The binder covered a surface formed by two cysteine-bearing loops and their neighbouring strands on the target, a CPXCG motif-containing cysteine-rich protein from Alteromonadaceae. It was an antibody Fv, with its heavy chain (HC) and light chain (LC) each numbered sequentially. All structures and effects described here were computed, and none was confirmed by experiment.

Target sequence: MNATLEQEYLCPHCSHINAIELDTHREMYREKYTTCDKCGSHLEVVPADGIGEKINLIVSLASSDIALR

Starting design: VH: QVQLQQWGAGLLKPSETLSLTCAVYGGSSTNYSESWIRQPPGKGLEWIGEIFSNGHINYNPSLKSRVTMSVDTSKNQFSLKVSSVTAADTAVYFCAREEFGPEYSDVWGKGTTVTVSS VL: QSVLTQPPSASGTPGQRVSISCSGSSSNIGRNDVWWYQQLPGTAPKLLIFNNNKRPSGVPDRFSGSKSGTSASLAISGLRSEDEADYYCAAWDKSLSSSVFGTGTKVTVL

The predicted pose of the binder on its target:
């Protein structure tokens, strides 16, 4: 059974705290797409190495629906 | 600084539709949300819903079937409708605006008293 | 459970410290930041604290907030007669996809 960890991040649109379950074995440096729980913004989340062996989540607004489709 | 001015009909009969409007003055170009909150006489605050600048809407699930929020960006106004009102909808209704810029703000209107006859 | 619970009242004499608790759950305070509002009699609520412990411009530093686990607290130090008001906590609730307000606390200055 793989252990996943819940990682928190701020929505860049509304600053709401969101969480994502992350399998650090498989998902480091790979983009994940999700939405903000509160404002519904489409988000790209990329796990990266942080300070002191912590995981840093790089969060940005995803490209417009037109550009992504 | 943001200022809000709100208005709407204050006296309704059961089954009518409540309609309130809030005008926004001095709003910034940052991301924001606009919301409605109500307070029955002598009671606490009840959140009704919000609409974000990106168009996303959240409604209080206990009211969702009767509530509609909308915006008129050309007039810098946002509105609330509550259908099929009863005496339980008697309250002071507040509009509010949150701005998510470098300097966070949360500003409220003065309130509109709405009475639904029994 | 979707309601943030506060004591119905709190009191103190001028100069004292008064604390107001706000008890929530993992779906609201346990995951999300807490806001605090002051409502003076006959007026609209005014923001006192956002993001657990931050004060907007113009709010005196005698108001402070904290959060631990699924609970939050507002503290008023150096209590003054003008602090007599109703106080509400608020947070986003993920299960409801809704903001929720606390039950409210009436603060009385003796």
């Amino acid at each position: 059974m793989n252990a996943t960890l819940e990682q928190e991040y701020l929505c860049p649109h509304c600053s709401h705290i969101n969480a994502i379950e992350l399998d650090t074995h498989r998902e480091m440096y790979r983009e994940k797409y999700t939405t903000c729980d509160k404002c519904g913004s489409h988000l790209e989340v990329v796990p990266a190495d942080g300070i002191g062996e912590k995981i840093n989540l790089i969060v940005s607004l995803a490209s417009s629906d037109i550009a992504l489709r | 600084q943001v200022q809000l001015q709100q208005w709407g009909a204050g006296l309704l009969k059961p089954s009518e539709t409540l309609s309130l409007t809030c005008a926004v003055y001095g709003g910034s170009s940052t991301n924001y949300s606009e919301s409605w909150i109500r307070q029955p006489p002598g009671k606490g605050l009840e959140w009704i819903g919000e609409i974000f600048s990106n168009g996303h809407i959240n409604y209080n699930p206990s009211l969702k079937s009767r509530v509609t929020m909308s915006v008129d960006t050309s007039k810098n106004q946002f509105s609330l409708k509550v259908s099929s009102v009863t005496a339980a909808d008697t309250a002071v209704y507040f509009c509010a605006r949150e701005e998510f810029g470098p300097e966070y703000s949360d500003v409220w209107g003065k309130g509109t008293t709405v009475t639904v006859s029994s | 459970q979707s309601v943030l619970t506060q004591p119905p009242s709190a009191s103190g004499t001028p100069g004292q410290r008064v604390s107001i608790s706000c008890s929530g759950s993992s779906s609201n305070i346990g995951r999300n930041d807490v806001w605090w509002y002051q409502q003076l009699p006959g007026t609209a609520p005014k923001l006192l604290i956002f993001n657990n412990n931050k004060r907007p411009s113009g709010v005196p530093d005698r108001f402070s907030g904290s959060k631990s686990g699924t609970s939050a607290s507002l503290a008023i130090s150096g209590l003054r007669s003008e602090d007599e008001a109703d106080y509400y906590c608020a947070a986003w609730d993920k299960s409801l996809s809704s903001s929720v307000f606390g039950t409210g606390t009436k603060v009385t200055v003796l």

At the start, HC N31 and HC F100 met the target loop carrying H13 and C14. HC F52, HC H56 and HC N58 gathered around target K38 to G40, and HC N54 reached both loops. LC W92 lay against target H16 and K38, while LC R31 and LC K94 formed salt bridges with target E6 and D37, respectively. Each variant was compared with the reference, meaning the best design up to that point.

The swap HC N58D, in CDR-H2, was predicted to be strongly deleterious. The asparagine had hydrogen-bonded to the backbone of target K38, and with aspartate the binder could not be placed reliably. Aspartate has nearly the same shape but lacks the amide's hydrogen-bond donor and carries a negative charge, either of which could have been responsible. The starting design remained the reference.

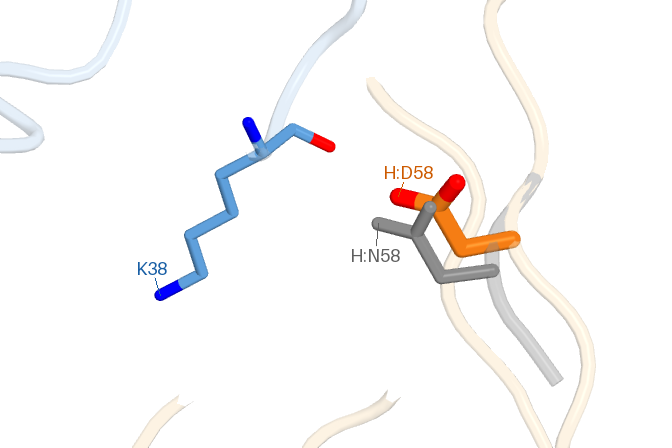
HC N58D beside target K38, with the old side chain in gray, the new one in orange and the target in blue. Throughout, dashed lines are the polar contacts of just the one model drawn; a bond that most other predictions lack is treated as absent in the text.

HC E50D, at the beginning of CDR-H2, was predicted to be deleterious and was dropped. Both glutamate and aspartate only grazed target K38, so the contacts did not explain the loss. Possibly the shorter side chain held its negative charge less favorably near the lysine.

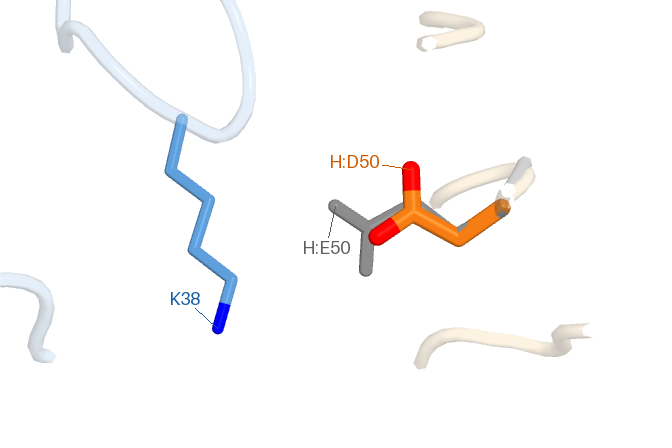
HC E50D is shown with target K38.

For HC H56L, also in CDR-H2, the prediction was strongly deleterious. Histidine had rested against target C39 and G40, whereas the leucine variant gave no dependable arrangement of the complex. Glycine leaves the backbone exposed, and a flat, polar ring may have suited that surface better than a branched aliphatic group. Histidine stayed.

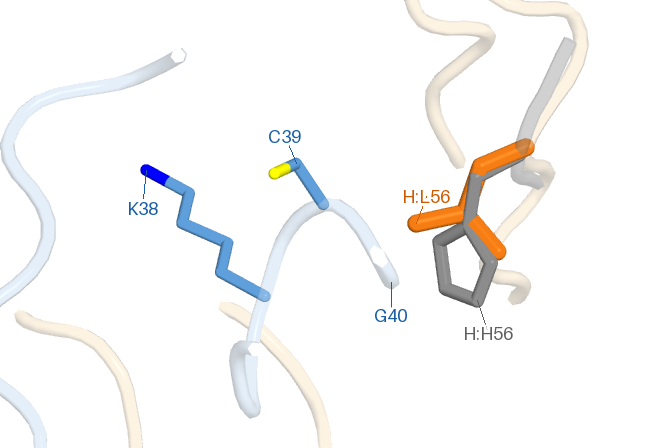
HC H56L, with the variant laid onto the earlier design's pose, is shown near target K38, C39 and G40.

In CDR-L1, LC N32T was predicted to be neutral. Threonine, like asparagine, made only glancing contact with target H16 and I17, suggesting that either small polar residue fitted this edge of the site. LC K94 gained a hydrogen bond to the backbone of target I17 without any net benefit, and the swap was not kept.

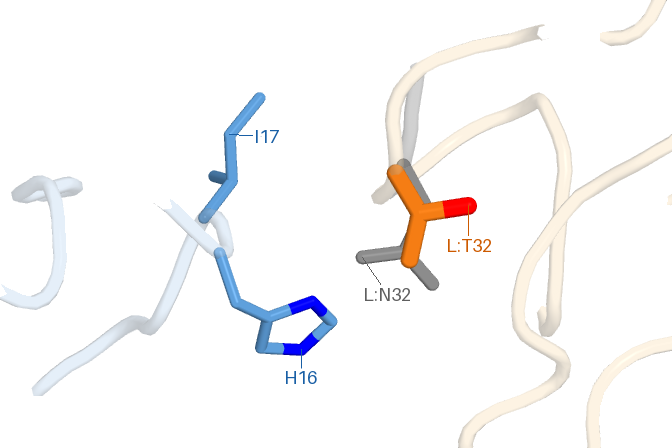
LC N32T appears alongside target H16 and I17.

A strongly deleterious effect was predicted for LC W92M, in CDR-L3. Tryptophan had packed against target H16 and K38, and with methionine no trustworthy binding position emerged. An indole offers a broad, rigid face to a histidine ring and a lysine's hydrocarbon stem, which a thin, flexible methionine probably could not replace. The reference was unchanged.

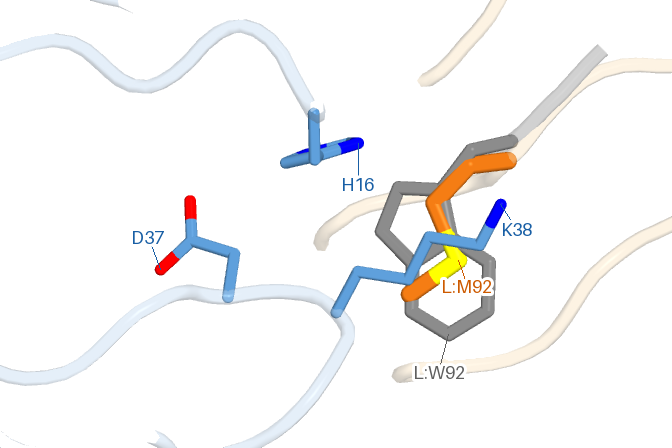
LC W92M is drawn with target H16, D37 and K38.

The CDR-H2 variant HC F52V was predicted to be strongly deleterious and was set aside. The phenyl ring had covered target K38 and C39, but with valine the placement of the binder became uncertain. Valine is hydrophobic too, so the likely problem was a loss of reach or of flat packing surface.

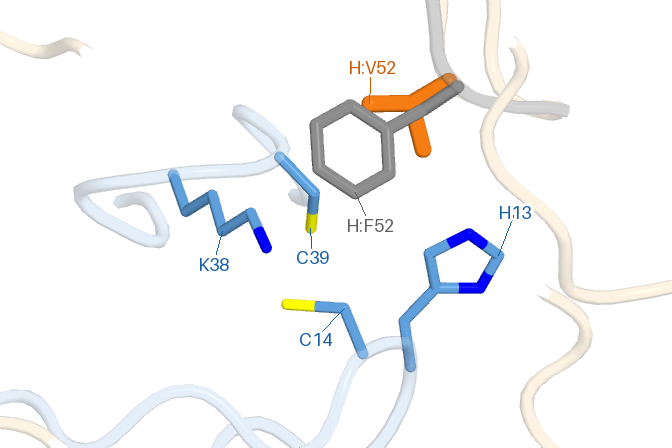
HC F52V is shown among target H13, C14, K38 and C39.

HC N31R, in CDR-H1, was predicted to be beneficial. Asparagine had leaned on target H13 and hydrogen-bonded to its side chain and backbone. Arginine gave up the side-chain bond, kept the packing and the backbone bond, and also bonded to the backbone of target P12. The larger residue plausibly covered this loop more fully. This variant became the reference.

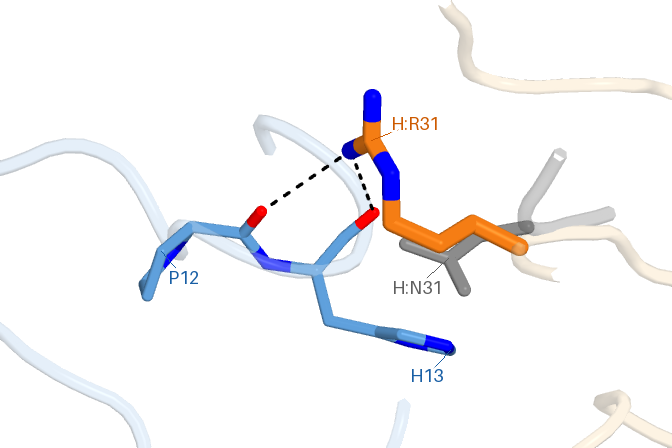
HC N31R is seen next to target P12 and H13.

With HC F52L, the predicted effect was strongly deleterious. The ring's packing against target K38 and C39 gave way to a complex that could not be modelled with confidence. Leucine is closer to phenylalanine in size than valine is, so the result pointed to a need for the ring's shape beyond hydrophobic bulk. Phenylalanine was retained.

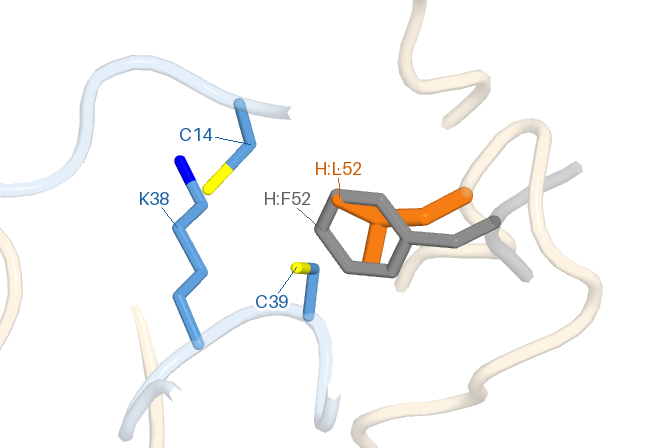
HC F52L is shown with target C14, K38 and C39.

Back in CDR-H1, HC R31D was predicted to be deleterious. Aspartate still lay against target H13 and hydrogen-bonded to its side chain, but arginine's bonds to the backbone of target P12 and H13 were gone. A short carboxylate cannot donate to backbone carbonyls and presumably covered less of the loop. Arginine stayed in the reference.

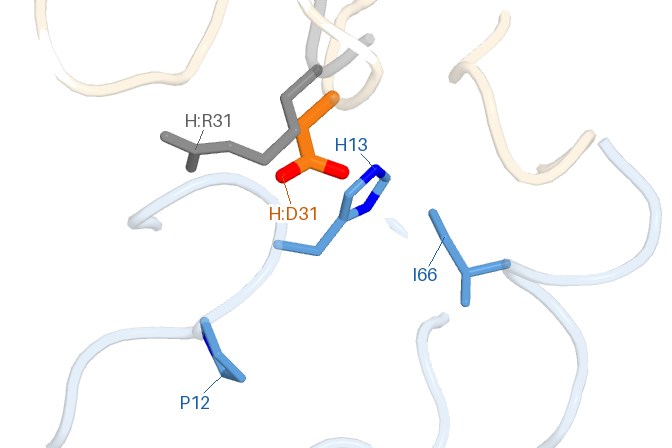
HC R31D is drawn with target P12, H13 and I66.

The paired swaps LC N51Q/S98G, in CDR-L2 and CDR-L3 respectively, were together predicted to be beneficial. Neither original residue had touched the target consistently. The longer glutamine just reached target S15, while the glycine made no lasting contact. So small a change at the interface did little to explain the gain. Glycine might have let its loop settle differently, but neither swap was tested alone, so neither could take the credit. Both were carried forward.

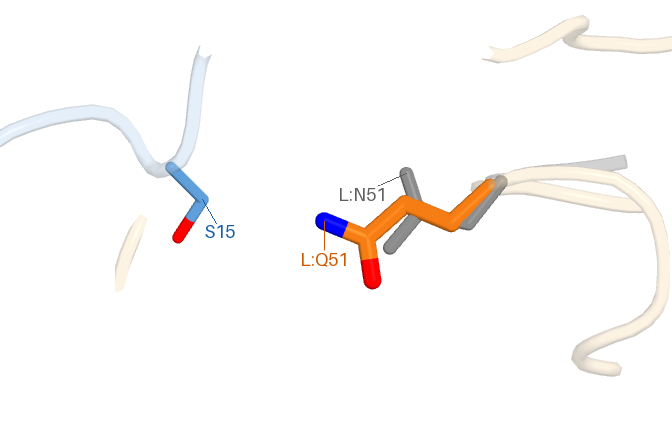
LC N51Q is shown beside target S15.

On this new reference, LC N32T was again predicted to be neutral. Both residues brushed target H16 and I17, and LC K94 once more picked up a bond to the backbone of target I17. An added hydrogen bond thus did not guarantee a better design, and asparagine was left in place.

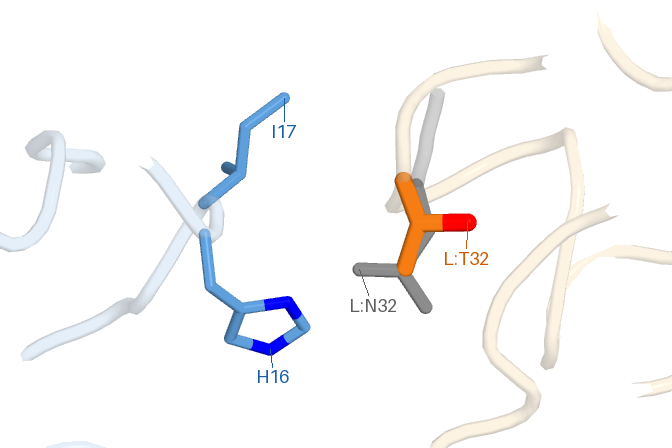
LC N32T is pictured with target H16 and I17.

HC F52L was also repeated, and its predicted effect remained strongly deleterious. Without the ring against target K38 and C39, the binder again had no well-defined position. The light-chain swaps had apparently not eased the dependence on phenylalanine, which was kept.

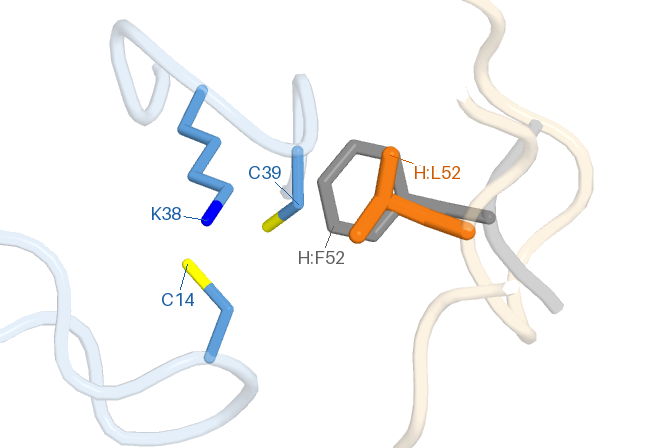
HC F52L appears near target C14, K38 and C39.

At the next position in CDR-H2, a beneficial effect was predicted for HC S53D. Serine had scarcely reached target H13, whereas aspartate formed a hydrogen bond with it. A carboxylate extends farther than a serine hydroxyl and is a good acceptor for a histidine NH, which probably accounted for the gain. The swap joined the reference.

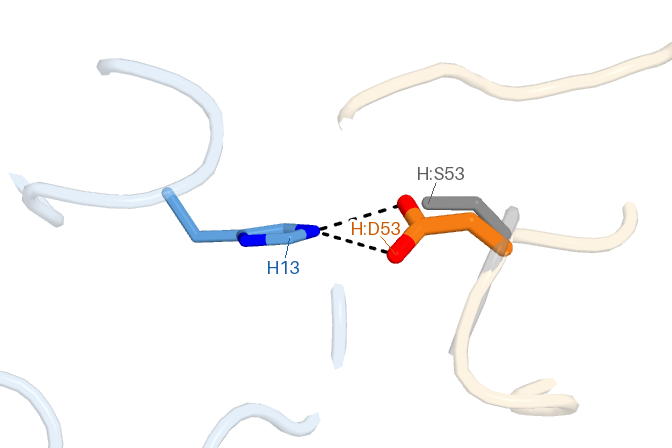
HC S53D is shown next to target H13.

HC D53P was then predicted to be deleterious. Proline replaced the hydrogen bond to target H13 with nonpolar contact, and HC F100 also came to rest on that histidine. The extra packing seemingly did not repay the lost polar partner, and proline may also have constrained the CDR-H2 backbone. Aspartate was retained.

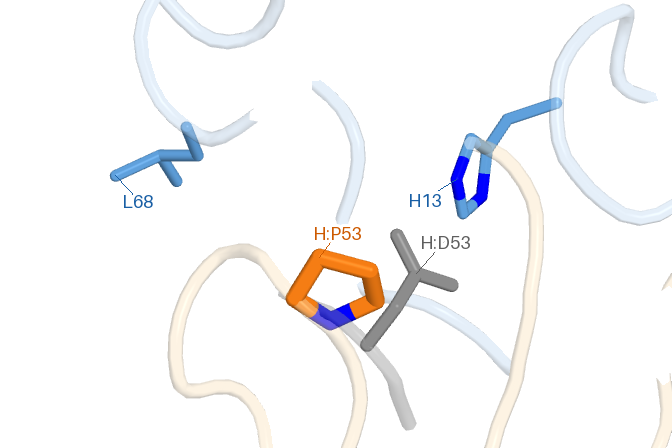
HC D53P is drawn with target H13 and L68.

For LC W92L, the prediction was strongly deleterious, and the reference stood. The indole had spanned target H16 and K38, and leucine, like methionine, yielded no reliable complex. That both smaller hydrophobic residues failed suggested a need for the wide aromatic surface.

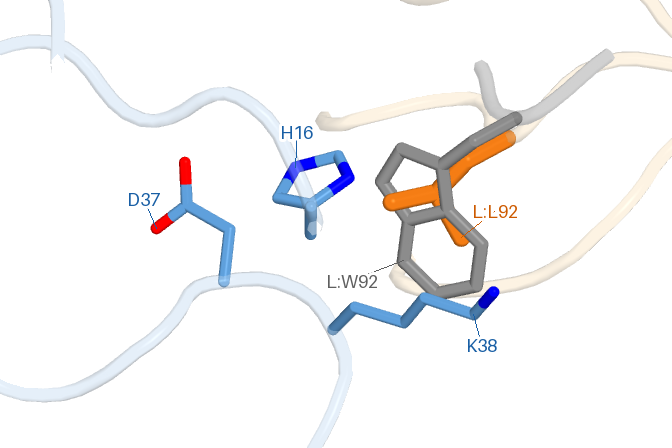
LC W92L is seen with target H16, D37 and K38.

The CDR-H1 swap HC R31Y was predicted to be neutral. In the current reference, arginine lay against target H13 and bonded to its backbone, though no longer to that of target P12. Tyrosine kept the packing without the hydrogen bond, and HC F100 gained contact with target H13. Since tyrosine matched arginine while asparagine and aspartate had fallen short of it, size seemed to matter more here than positive charge. The swap was not adopted.

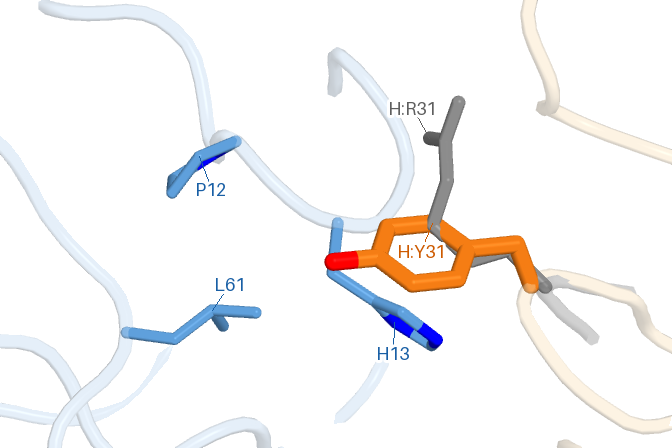
HC R31Y is shown with target P12, H13 and L61.

The best design overall therefore carried HC N31R/S53D and LC N51Q/S98G. Together these swaps were predicted to be strongly beneficial relative to the start, although the interface was modelled with only moderate confidence.

Final design: VH: QVQLQQWGAGLLKPSETLSLTCAVYGGSSTRYSESWIRQPPGKGLEWIGEIFDNGHINYNPSLKSRVTMSVDTSKNQFSLKVSSVTAADTAVYFCAREEFGPEYSDVWGKGTTVTVSS VL: QSVLTQPPSASGTPGQRVSISCSGSSSNIGRNDVWWYQQLPGTAPKLLIFQNNKRPSGVPDRFSGSKSGTSASLAISGLRSEDEADYYCAAWDKSLSGSVFGTGTKVTVL

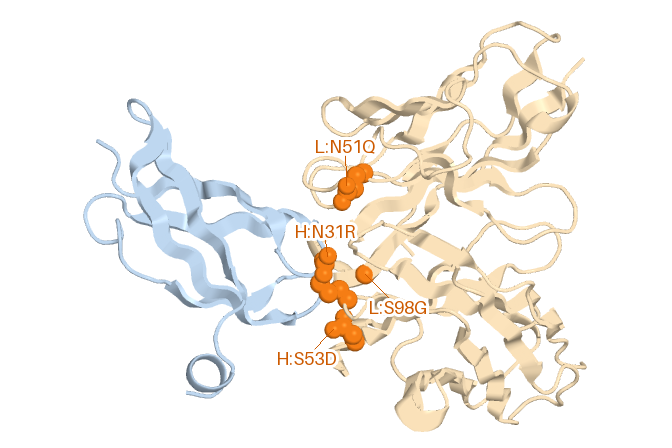
The whole final complex is shown with the target in pale blue, the binder in pale orange and the side chains that differ from the start as orange spheres.

Above all, the predictions favored flat rings and a neutral amide around target K38 and C39. HC F52 covered both residues, LC W92 spanned target H16 and K38, and HC H56 lay on target C39 and G40. HC N58 hydrogen-bonded to the backbone of target K38, as did HC H56 in the final design. Around target H13, the preference was for a large side chain at HC 31, either arginine or tyrosine, and a hydrogen-bonding aspartate at HC 53. LC Q51 and LC G98 were favored as a pair, and LC 32 accepted asparagine or threonine. HC N54, HC F100 and the salt bridges from LC R31 and LC K94 remained part of the interface, but their importance was untested.

The changes to avoid, by the same predictions, were aliphatic replacements for the rings at HC 52, HC 56 and LC 92, proline at HC 53, and aspartate at HC 31, HC 50 or HC 58. Aspartate helped only at HC 53, so this target appeared to favor a well-placed partner for its histidine over added negative charge in general.